# Computed binder variants against an archaeal Ap4A hydrolase

The target is bis(5'-nucleosyl)-tetraphosphatase [asymmetrical] from Archaea; the sequence used may be one domain of it.

Target sequence: MGGTGRQAAGTCTAPKRETSAGAVIFREERGSRVYLLLNYPSGHWDFVKGRMEGGESPRQTIVREAREETGIDDLEFVGGMERVIRYEFRLRGRPVQKKVIFHLARTRTSSVTISHEHRGYTWLGYGESMRKVTYENARIVLGAAERRLARRSAGRSPARGPREAGRAAAH

Starting binder, a 72-residue minibinder: MKTQEEIADEYYKEAEKIAKSSDSLEERKKNLFEVQEKYSKLAMKLHPNISDEILNWLAQMHQSLLLKYKNN

Predicted structure:
Amino acid sequence: MGGTGRQAAGTCTAPKRETSAGAVIFREERGSRVYLLLNYPSGHWDFVKGRMEGGESPRQTIVREAREETGIDDLEFVGGMERVIRYEFRLRGRPVQKKVIFHLARTRTSSVTISHEHRGYTWLGYGESMRKVTYENARIVLGAAERRLARRSAGRSPARGPREAGRAAAH
Amino acid sequence: MKTQEEIADEYYKEAEKIAKSSDSLEERKKNLFEVQEKYSKLAMKLHPNISDEILNWLAQMHQSLLLKYKNN
């Protein structure tokens, strides 16, 4: 319901549509998962994300933004997890419809070099990350990521056929 | 003069009160949109070169608060 009943002739302008892509980036440290969070200029904590440039897939955007914002260049995407966050706002009087497509990716890189635009970064376990992220939508995305990764670590049998629940995308 | 961070903090406090209120969901959405506009205008007045990302944060925060307190 972000779009208001103020669509009347007074606005006269079609909403600007913006699409971004982002990733829940994790690594394993001493048998535990830690997730990468960035501190944005506003002071909020969120995942790596940025606007999709013309012709890019979401994963291409994520690879570019991770390299530019963190120096990470070894992302390995985990299939079976995509979350789309939508919200609306007015930017200098113009309505904007924003979509952010989130994927899940592993890295072996622990040493982050943040861009000058960010205030900092941290690697946190799941519970601490859930408390740290600023937006409820980010908690929803993080929960989906953790559930997807838990399926991988549940000791699935790769020898069973394709009917075995939870087997497929653990890769 | 208030910094962008101080404006964001004041916005969050006012928005959270509205999101937590006993008003209907419809009324809370209306009031949150008004608060977002109020603080967006203040931020642009005090910081004419404020980035679109900061203004976008104000919008994402109010929707996040509505999600958090939807059933309160």

The structures here are computed models, and whether a swap helped, hurt or did nothing to binding was likewise judged by computation, not by experiment.

1. The first variant carried two swaps in the binder's third helix, N56->I and Q60->R. In the starting design, N56 hydrogen-bonded to target Y87 and packed against Y87 and F89, while Q60 hydrogen-bonded to Y87 and packed against Y87 and Y135. When N56->I and Q60->R were introduced together, the complex with the target was predicted to be tighter, and both swaps were carried forward as the new reference. I56 now sat against target F89 and L91, and R60 kept all of Q60's contacts. Binder E53 also gained contact with P41 and S42, while W57 lost H44. A nonpolar side chain probably suits the F89/L91 surface better than an amide, though the pair was not separated.

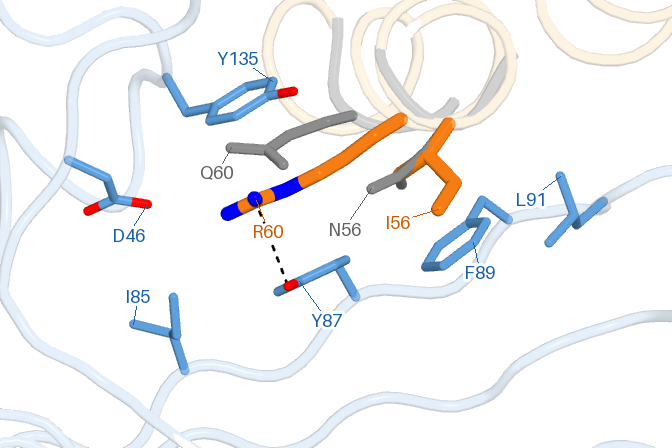
Close-up of N56->I and Q60->R, with the old binder laid onto the new pose: old side chains gray, new ones orange, and target residues, including Y87, F89, L91 and Y135, blue. Only one of the repeated predictions is pictured each time, with dashes for its possible hydrogen bonds; only those that persist from model to model count as bonds in the text.

2. D52->K and R60->I came next, both in helix 3. D52 packed on target L91 and formed a salt bridge with R92; R60 held the hydrogen bond to Y87 and packed on Y87 and Y135. The predicted effect of D52->K with R60->I was strongly unfavorable for binding, so the reference stood. The model did not settle on a trustworthy arrangement, so no new contacts can be read from it. One likely factor is charge: a lysine at 52 would meet target R92 with repulsion where there had been attraction.

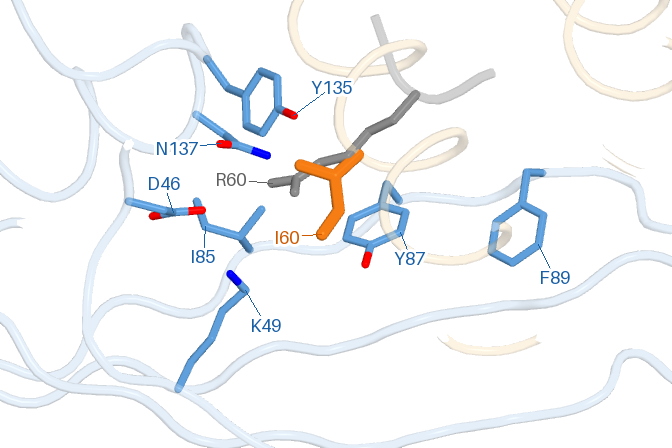
Close-up of R60->I near target residues Y87, F89 and Y135.

3. This variant paired F33->T in helix 2 with L55->M in helix 3. F33 packed on target R90, and L55 on L91 and R92. Relative to the reference, the pair seemed, by prediction, to disfavor complex formation with the target, and neither swap was kept. T33 made no lasting contact, and M55 kept L91 but lost R92. The binder also shifted: I50's backbone hydrogen bond to R92 disappeared, as did E53's contact with S42 and I56's with L91, while W57 gained a hydrogen bond to Y135. The smaller, more polar T33 probably could not replace the phenylalanine's packing, but the two swaps cannot be told apart.

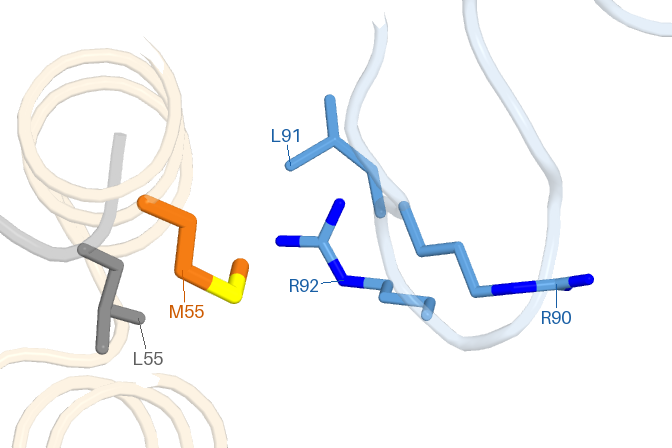
Close-up of L55->M near target residues R90, L91 and R92.

4. E53->R and L67->Y both fell in helix 3. E53 lay against target P41 and S42, and L67 against E136, N137 and I140. Given E53->R and L67->Y, the variant was expected to fall far short of the reference in binding the target, and the reference was unchanged. No dependable pose emerged, so the contacts give no reason and the blame cannot be divided.

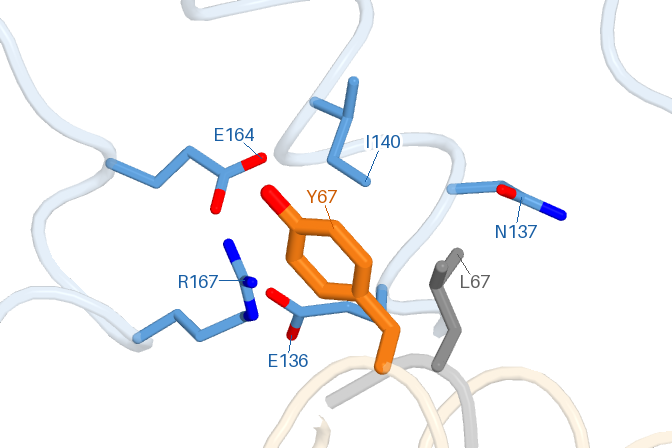
Close-up of L67->Y, with the variant laid onto the earlier design's pose, near target residues E136, N137 and I140.

5. Let's talk about A8->K in helix 1 and K45->A in helix 2. Neither A8 nor K45 had a steady contact with the target. Together the swaps were predicted to help binding, and both joined the reference. The K8 side chain formed a hydrogen bond to the backbone of target S42, while A45 still touched nothing. Elsewhere, Q63 lost its packing on Y87 and L67 its contact with N137. The new polar contact from K8 is the likeliest source of the gain, although K45->A was never tested apart from it.

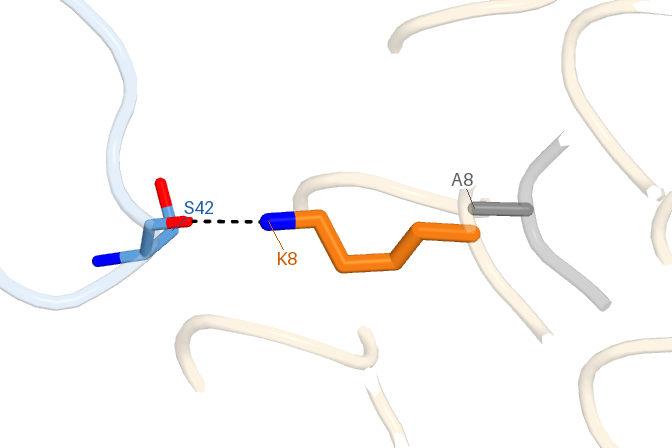
Close-up of A8->K near target residue S42.

6. Two acids were then tried, M44->D in helix 2 and L55->D in helix 3. M44 only grazed target R92, while L55 packed on L91 and R92. When M44->D and L55->D were introduced, the complex with the target was predicted to be weaker, and both were dropped. D44 found no steady partner, and D55 made only slight contact with R90. The pose moved, costing I50's backbone hydrogen bond to R92, E53's contact with P41 and I56's with L91. Q63 regained Y87, but R60 came close to target K49, a like charge. An aspartate at 55 probably cannot replace leucine's nonpolar packing on L91, even with arginines nearby.

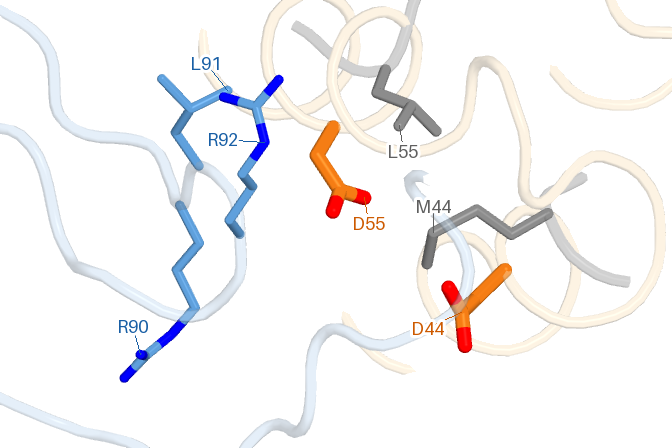
Close-up of M44->D and L55->D near target residues R90, L91 and R92.

7. E53->I was made alone. E53, in helix 3, packed on target P41 and S42. The predicted effect of E53->I was unfavorable for binding, and E53 stayed in the reference. I53 held on to P41 but lost S42. With nothing else changed, the drop belongs to this swap, and the lost contact with polar S42 is a plausible reason.

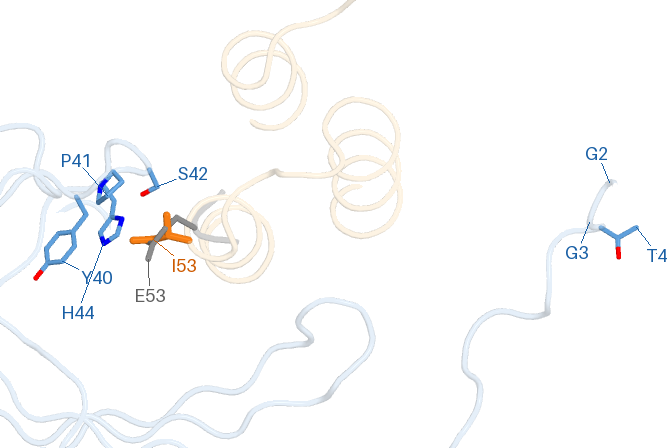
Close-up of E53->I near target residues P41, S42 and H44.

8. K68->Q was another single swap, near the end of helix 3, where K68 packed on target E136. Relative to the reference, K68->Q seemed, by prediction, to favor complex formation with the target, and Q68 was carried forward. It packed on E136 just as the lysine had. The contacts do not explain the gain, which is surprising because lysine would seem the more natural neighbor for a glutamate.

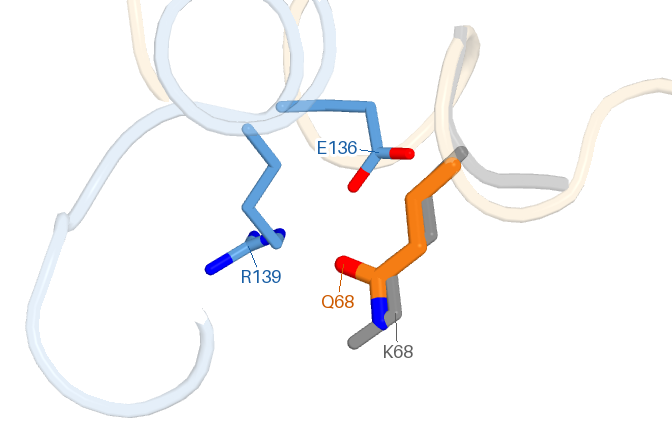
Close-up of K68->Q near target residues E136 and R139.

9. D52->E and Q63->K were both in helix 3. D52 packed on target L91 and paired with R92, while the Q63 side chain hydrogen-bonded to the backbone of E88. Given D52->E and Q63->K, the variant was expected to fall far short of the reference in binding the target, and neither was kept. E52 left R92 for a salt bridge with target R51 and came close to E18, a like charge; K63 made only slight contact with R86 and N137. The pose shifted, and I50 lost its backbone hydrogen bond to R92. L55 and I56 traded R92 and L91 for F89 and Y87, and E53 gained a hydrogen bond to the backbone of S42. E52 has the same charge as D52, so side-chain length may matter here as well as charge, but Q63->K clouds the reading.

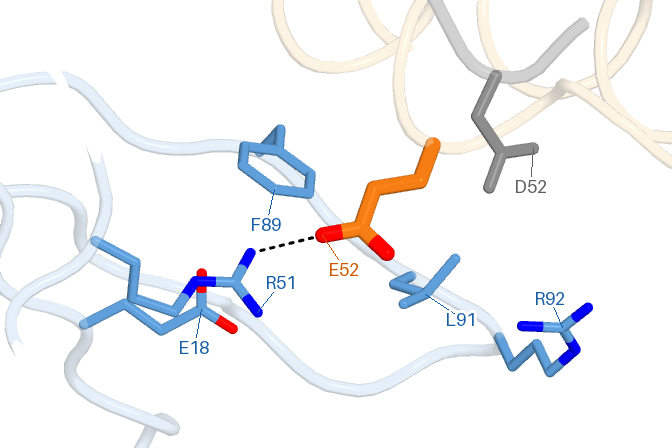
Close-up of D52->E near target residues E18, R51, L91 and R92.

10. Let's talk about W57->Y, a single swap in helix 3, where W57 packed on target Y135. It was predicted to help binding, and Y57 entered the reference. The new tyrosine made only light contact with S42, T134 and Y135. Its contacts are no stronger than the tryptophan's, so they do not account for the improvement.

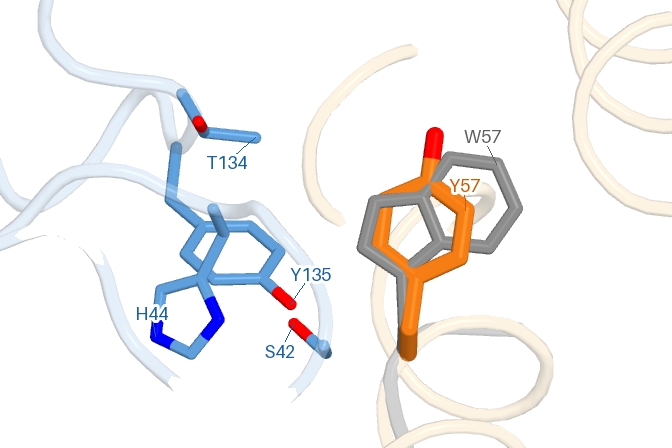
Close-up of W57->Y near target residues S42, H44, T134 and Y135.

11. S51->Y, in the loop before helix 3, was combined with R60->I. S51 scarcely met target R92, while R60 hydrogen-bonded to Y87 and packed on Y87 and Y135. When S51->Y and R60->I were introduced, the complex with the target was predicted to be much weaker, and the reference held. Again the model gave no reliable pose, so the contacts offer no reason. I60 had now done badly beside two different partners, but never alone.

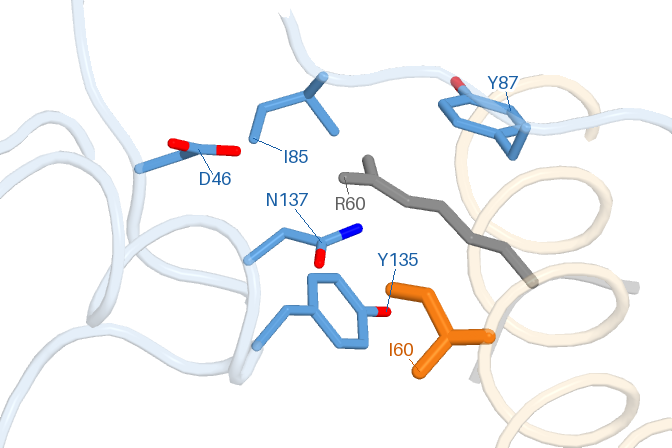
Close-up of R60->I near target residues D46, Y87 and Y135.

12. S64->L and Q68->R lay near the end of helix 3. S64 packed on target Y135, and its side chain hydrogen-bonded to the backbone of E136; Q68 packed on E136. The predicted effect of S64->L with Q68->R was strongly unfavorable for binding, and both were discarded. L64 only skimmed T134 and Y135, and R68 had no steady contact. A59 lost F89 and M61 lost T134. Leucine's side chain cannot form the hydrogen bond that serine made, a probable part of the loss, though R68 may share in it.

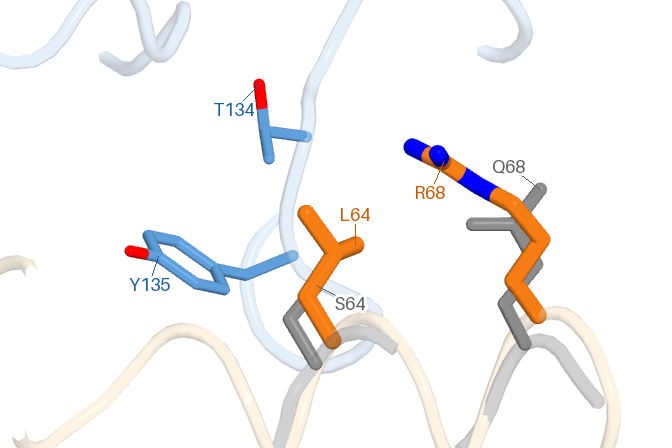
Close-up of S64->L and Q68->R, with the old binder laid onto the new pose, near target residues T134 and Y135.

13. E5->K in helix 1 accompanied R60->F in helix 3. E5 had no steady contact in the reference; R60 had its hydrogen bond to target Y87 and its packing on Y87 and Y135. Relative to the reference, the pair seemed, by prediction, to disfavor complex formation with the target, and neither was adopted. K5 still touched nothing. F60 packed on Y87, F89, K98 and Y135, and contacts also appeared from M44 to R92, Y57 to Y135 and Q63 to Y87, while M61 lost T134. More contact did not bring a better prediction, and the contacts do not say why.

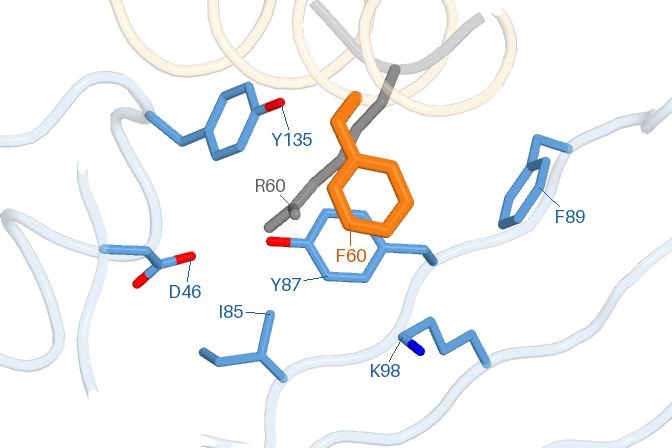
Close-up of R60->F near target residues Y87, F89, K98 and Y135.

14. R60->L tested position 60 by itself, replacing the arginine that hydrogen-bonded to target Y87 and packed on Y87 and Y135. Given R60->L, the variant was expected to equal the reference in binding the target, so R60 was retained. L60 gave up the hydrogen bond but packed on Y87, F89 and Y135, and Y57 gained packing on Y135. Nonpolar contact with the aromatic residues probably made up for the lost polar one.

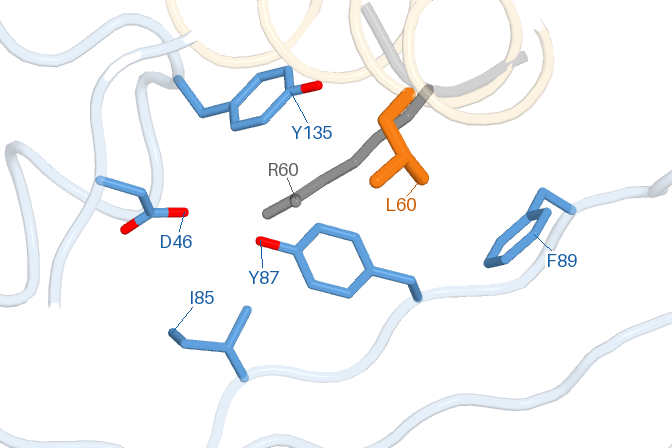
Close-up of R60->L near target residues Y87, F89 and Y135.

15. Let's talk about K8->A and I54->T. The K8 side chain hydrogen-bonded to the backbone of target S42, and I54, in helix 3, packed on that same S42. The pair was predicted to hurt binding badly, and the reference kept K8 and I54. Neither A8 nor T54 had a steady contact, and M61 lost T134. New salt bridges from E37 to R90 and from R60 to D46 did not rescue the prediction. Losing two holds on S42 is the likely reason, with the shares unknown.

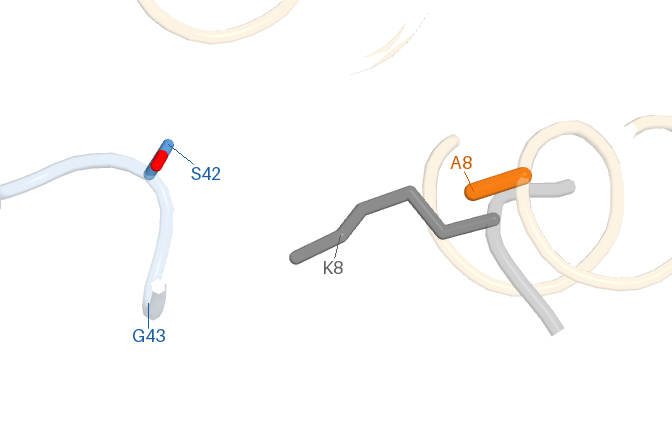
Close-up of K8->A near target residues S42 and G43.

16. D52->T and R60->K changed two helix 3 residues. D52 packed on target L91 and formed a salt bridge with R92; R60 hydrogen-bonded to Y87 and packed on Y87 and Y135. When D52->T and R60->K were introduced, the complex with the target was predicted to be much weaker, and neither was kept. T52 packed on F89 and L91. K60 kept its packing and paired with D46, but sat near K49, a like charge. In the shifted pose, I50's backbone hydrogen bond to R92 was lost, along with E53's contact with P41 and I54's with S42, despite new contacts from L55, I56 and Q63. Uncharged threonine cannot form a salt bridge with R92, which probably contributed.

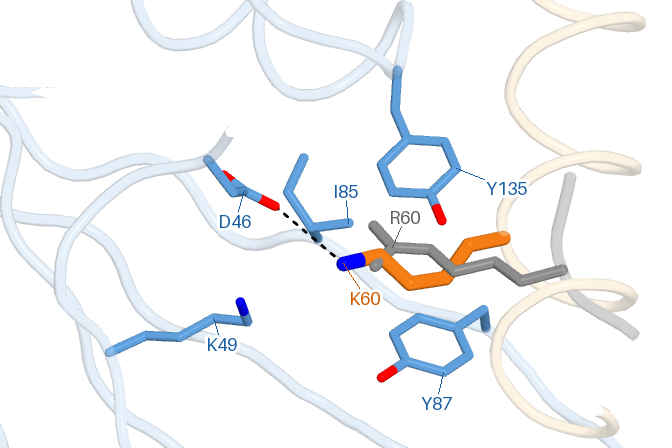
Close-up of R60->K near target residues D46, K49, Y87 and Y135.

17. R60->A was made alone, at the arginine that hydrogen-bonded to target Y87 and packed on Y87 and Y135. The predicted effect of R60->A was strongly unfavorable for binding, and R60 remained. A60 touched only Y135. M44 gained R92 and Y57 gained S42 and Y135, while M61 lost T134. Alanine is probably too small to cover Y87.

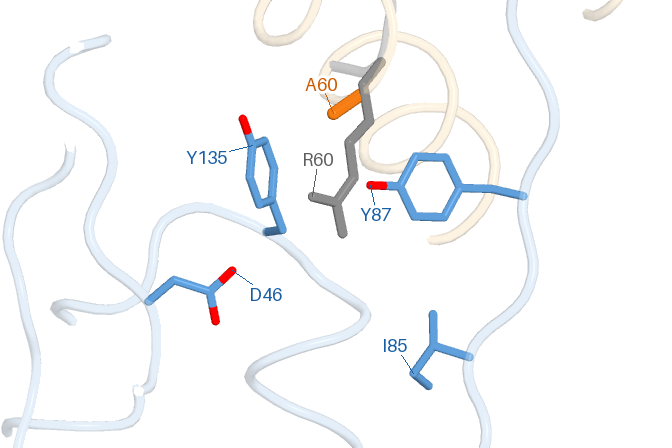
Close-up of R60->A near target residues D46, Y87 and Y135.

The best design overall was therefore the reference set by W57->Y. It carries N56->I, Q60->R, A8->K, K45->A, K68->Q and W57->Y, and is predicted to bind far better than the starting design.

Final binder sequence: MKTQEEIKDEYYKEAEKIAKSSDSLEERKKNLFEVQEKYSKLAMALHPNISDEILIYLARMHQSLLLQYKNN

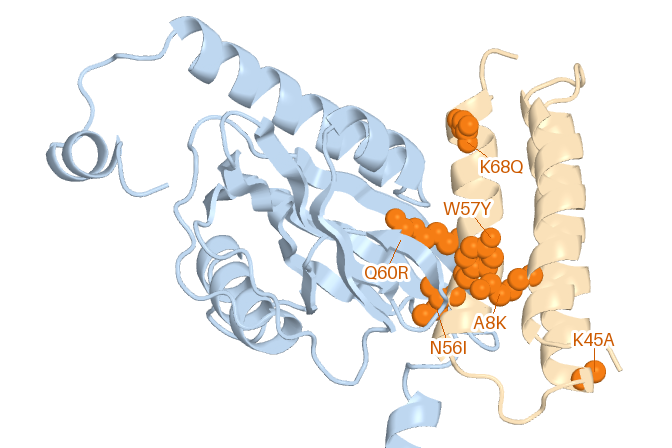
The whole final complex, with the target pale blue, the binder pale orange and the side chains that differ from the start shown as orange spheres.

What this target wants, as far as the predictions go, is a binder whose third helix lies along its strand residues Y87 to L91 and reaches the loops around S42 and Y135. At position 60, the predictions favor a side chain long enough to cover Y87: arginine and leucine came out equal, and alanine alone was much worse. Isoleucine, phenylalanine and lysine also did poorly there, but always with a partner swap.

At 52, aspartate, packed on L91 and paired with R92, is the safest choice; lysine, glutamate and threonine all failed, though never alone. Positions 55 and 56 face nonpolar L91, where leucine and isoleucine look suitable. Methionine and aspartate at 55 appeared only in weaker pairs, and I56 earned its place alongside R60.

Around P41 and S42, the predictions favor keeping E53, since isoleucine alone was worse. They also favor K8 and I54, with less certainty because their swaps were paired. Toward E136, glutamine at 68 was preferred to lysine, and serine at 64 looks worth keeping for its hydrogen bond. Tyrosine at 57 was preferred to tryptophan, for reasons the contacts leave open.

The predictions advise against placing positive charge opposite R92, shortening residue 60 to alanine, or counting contacts as a stand-in for binding: several variants gained contacts and were still predicted to be worse.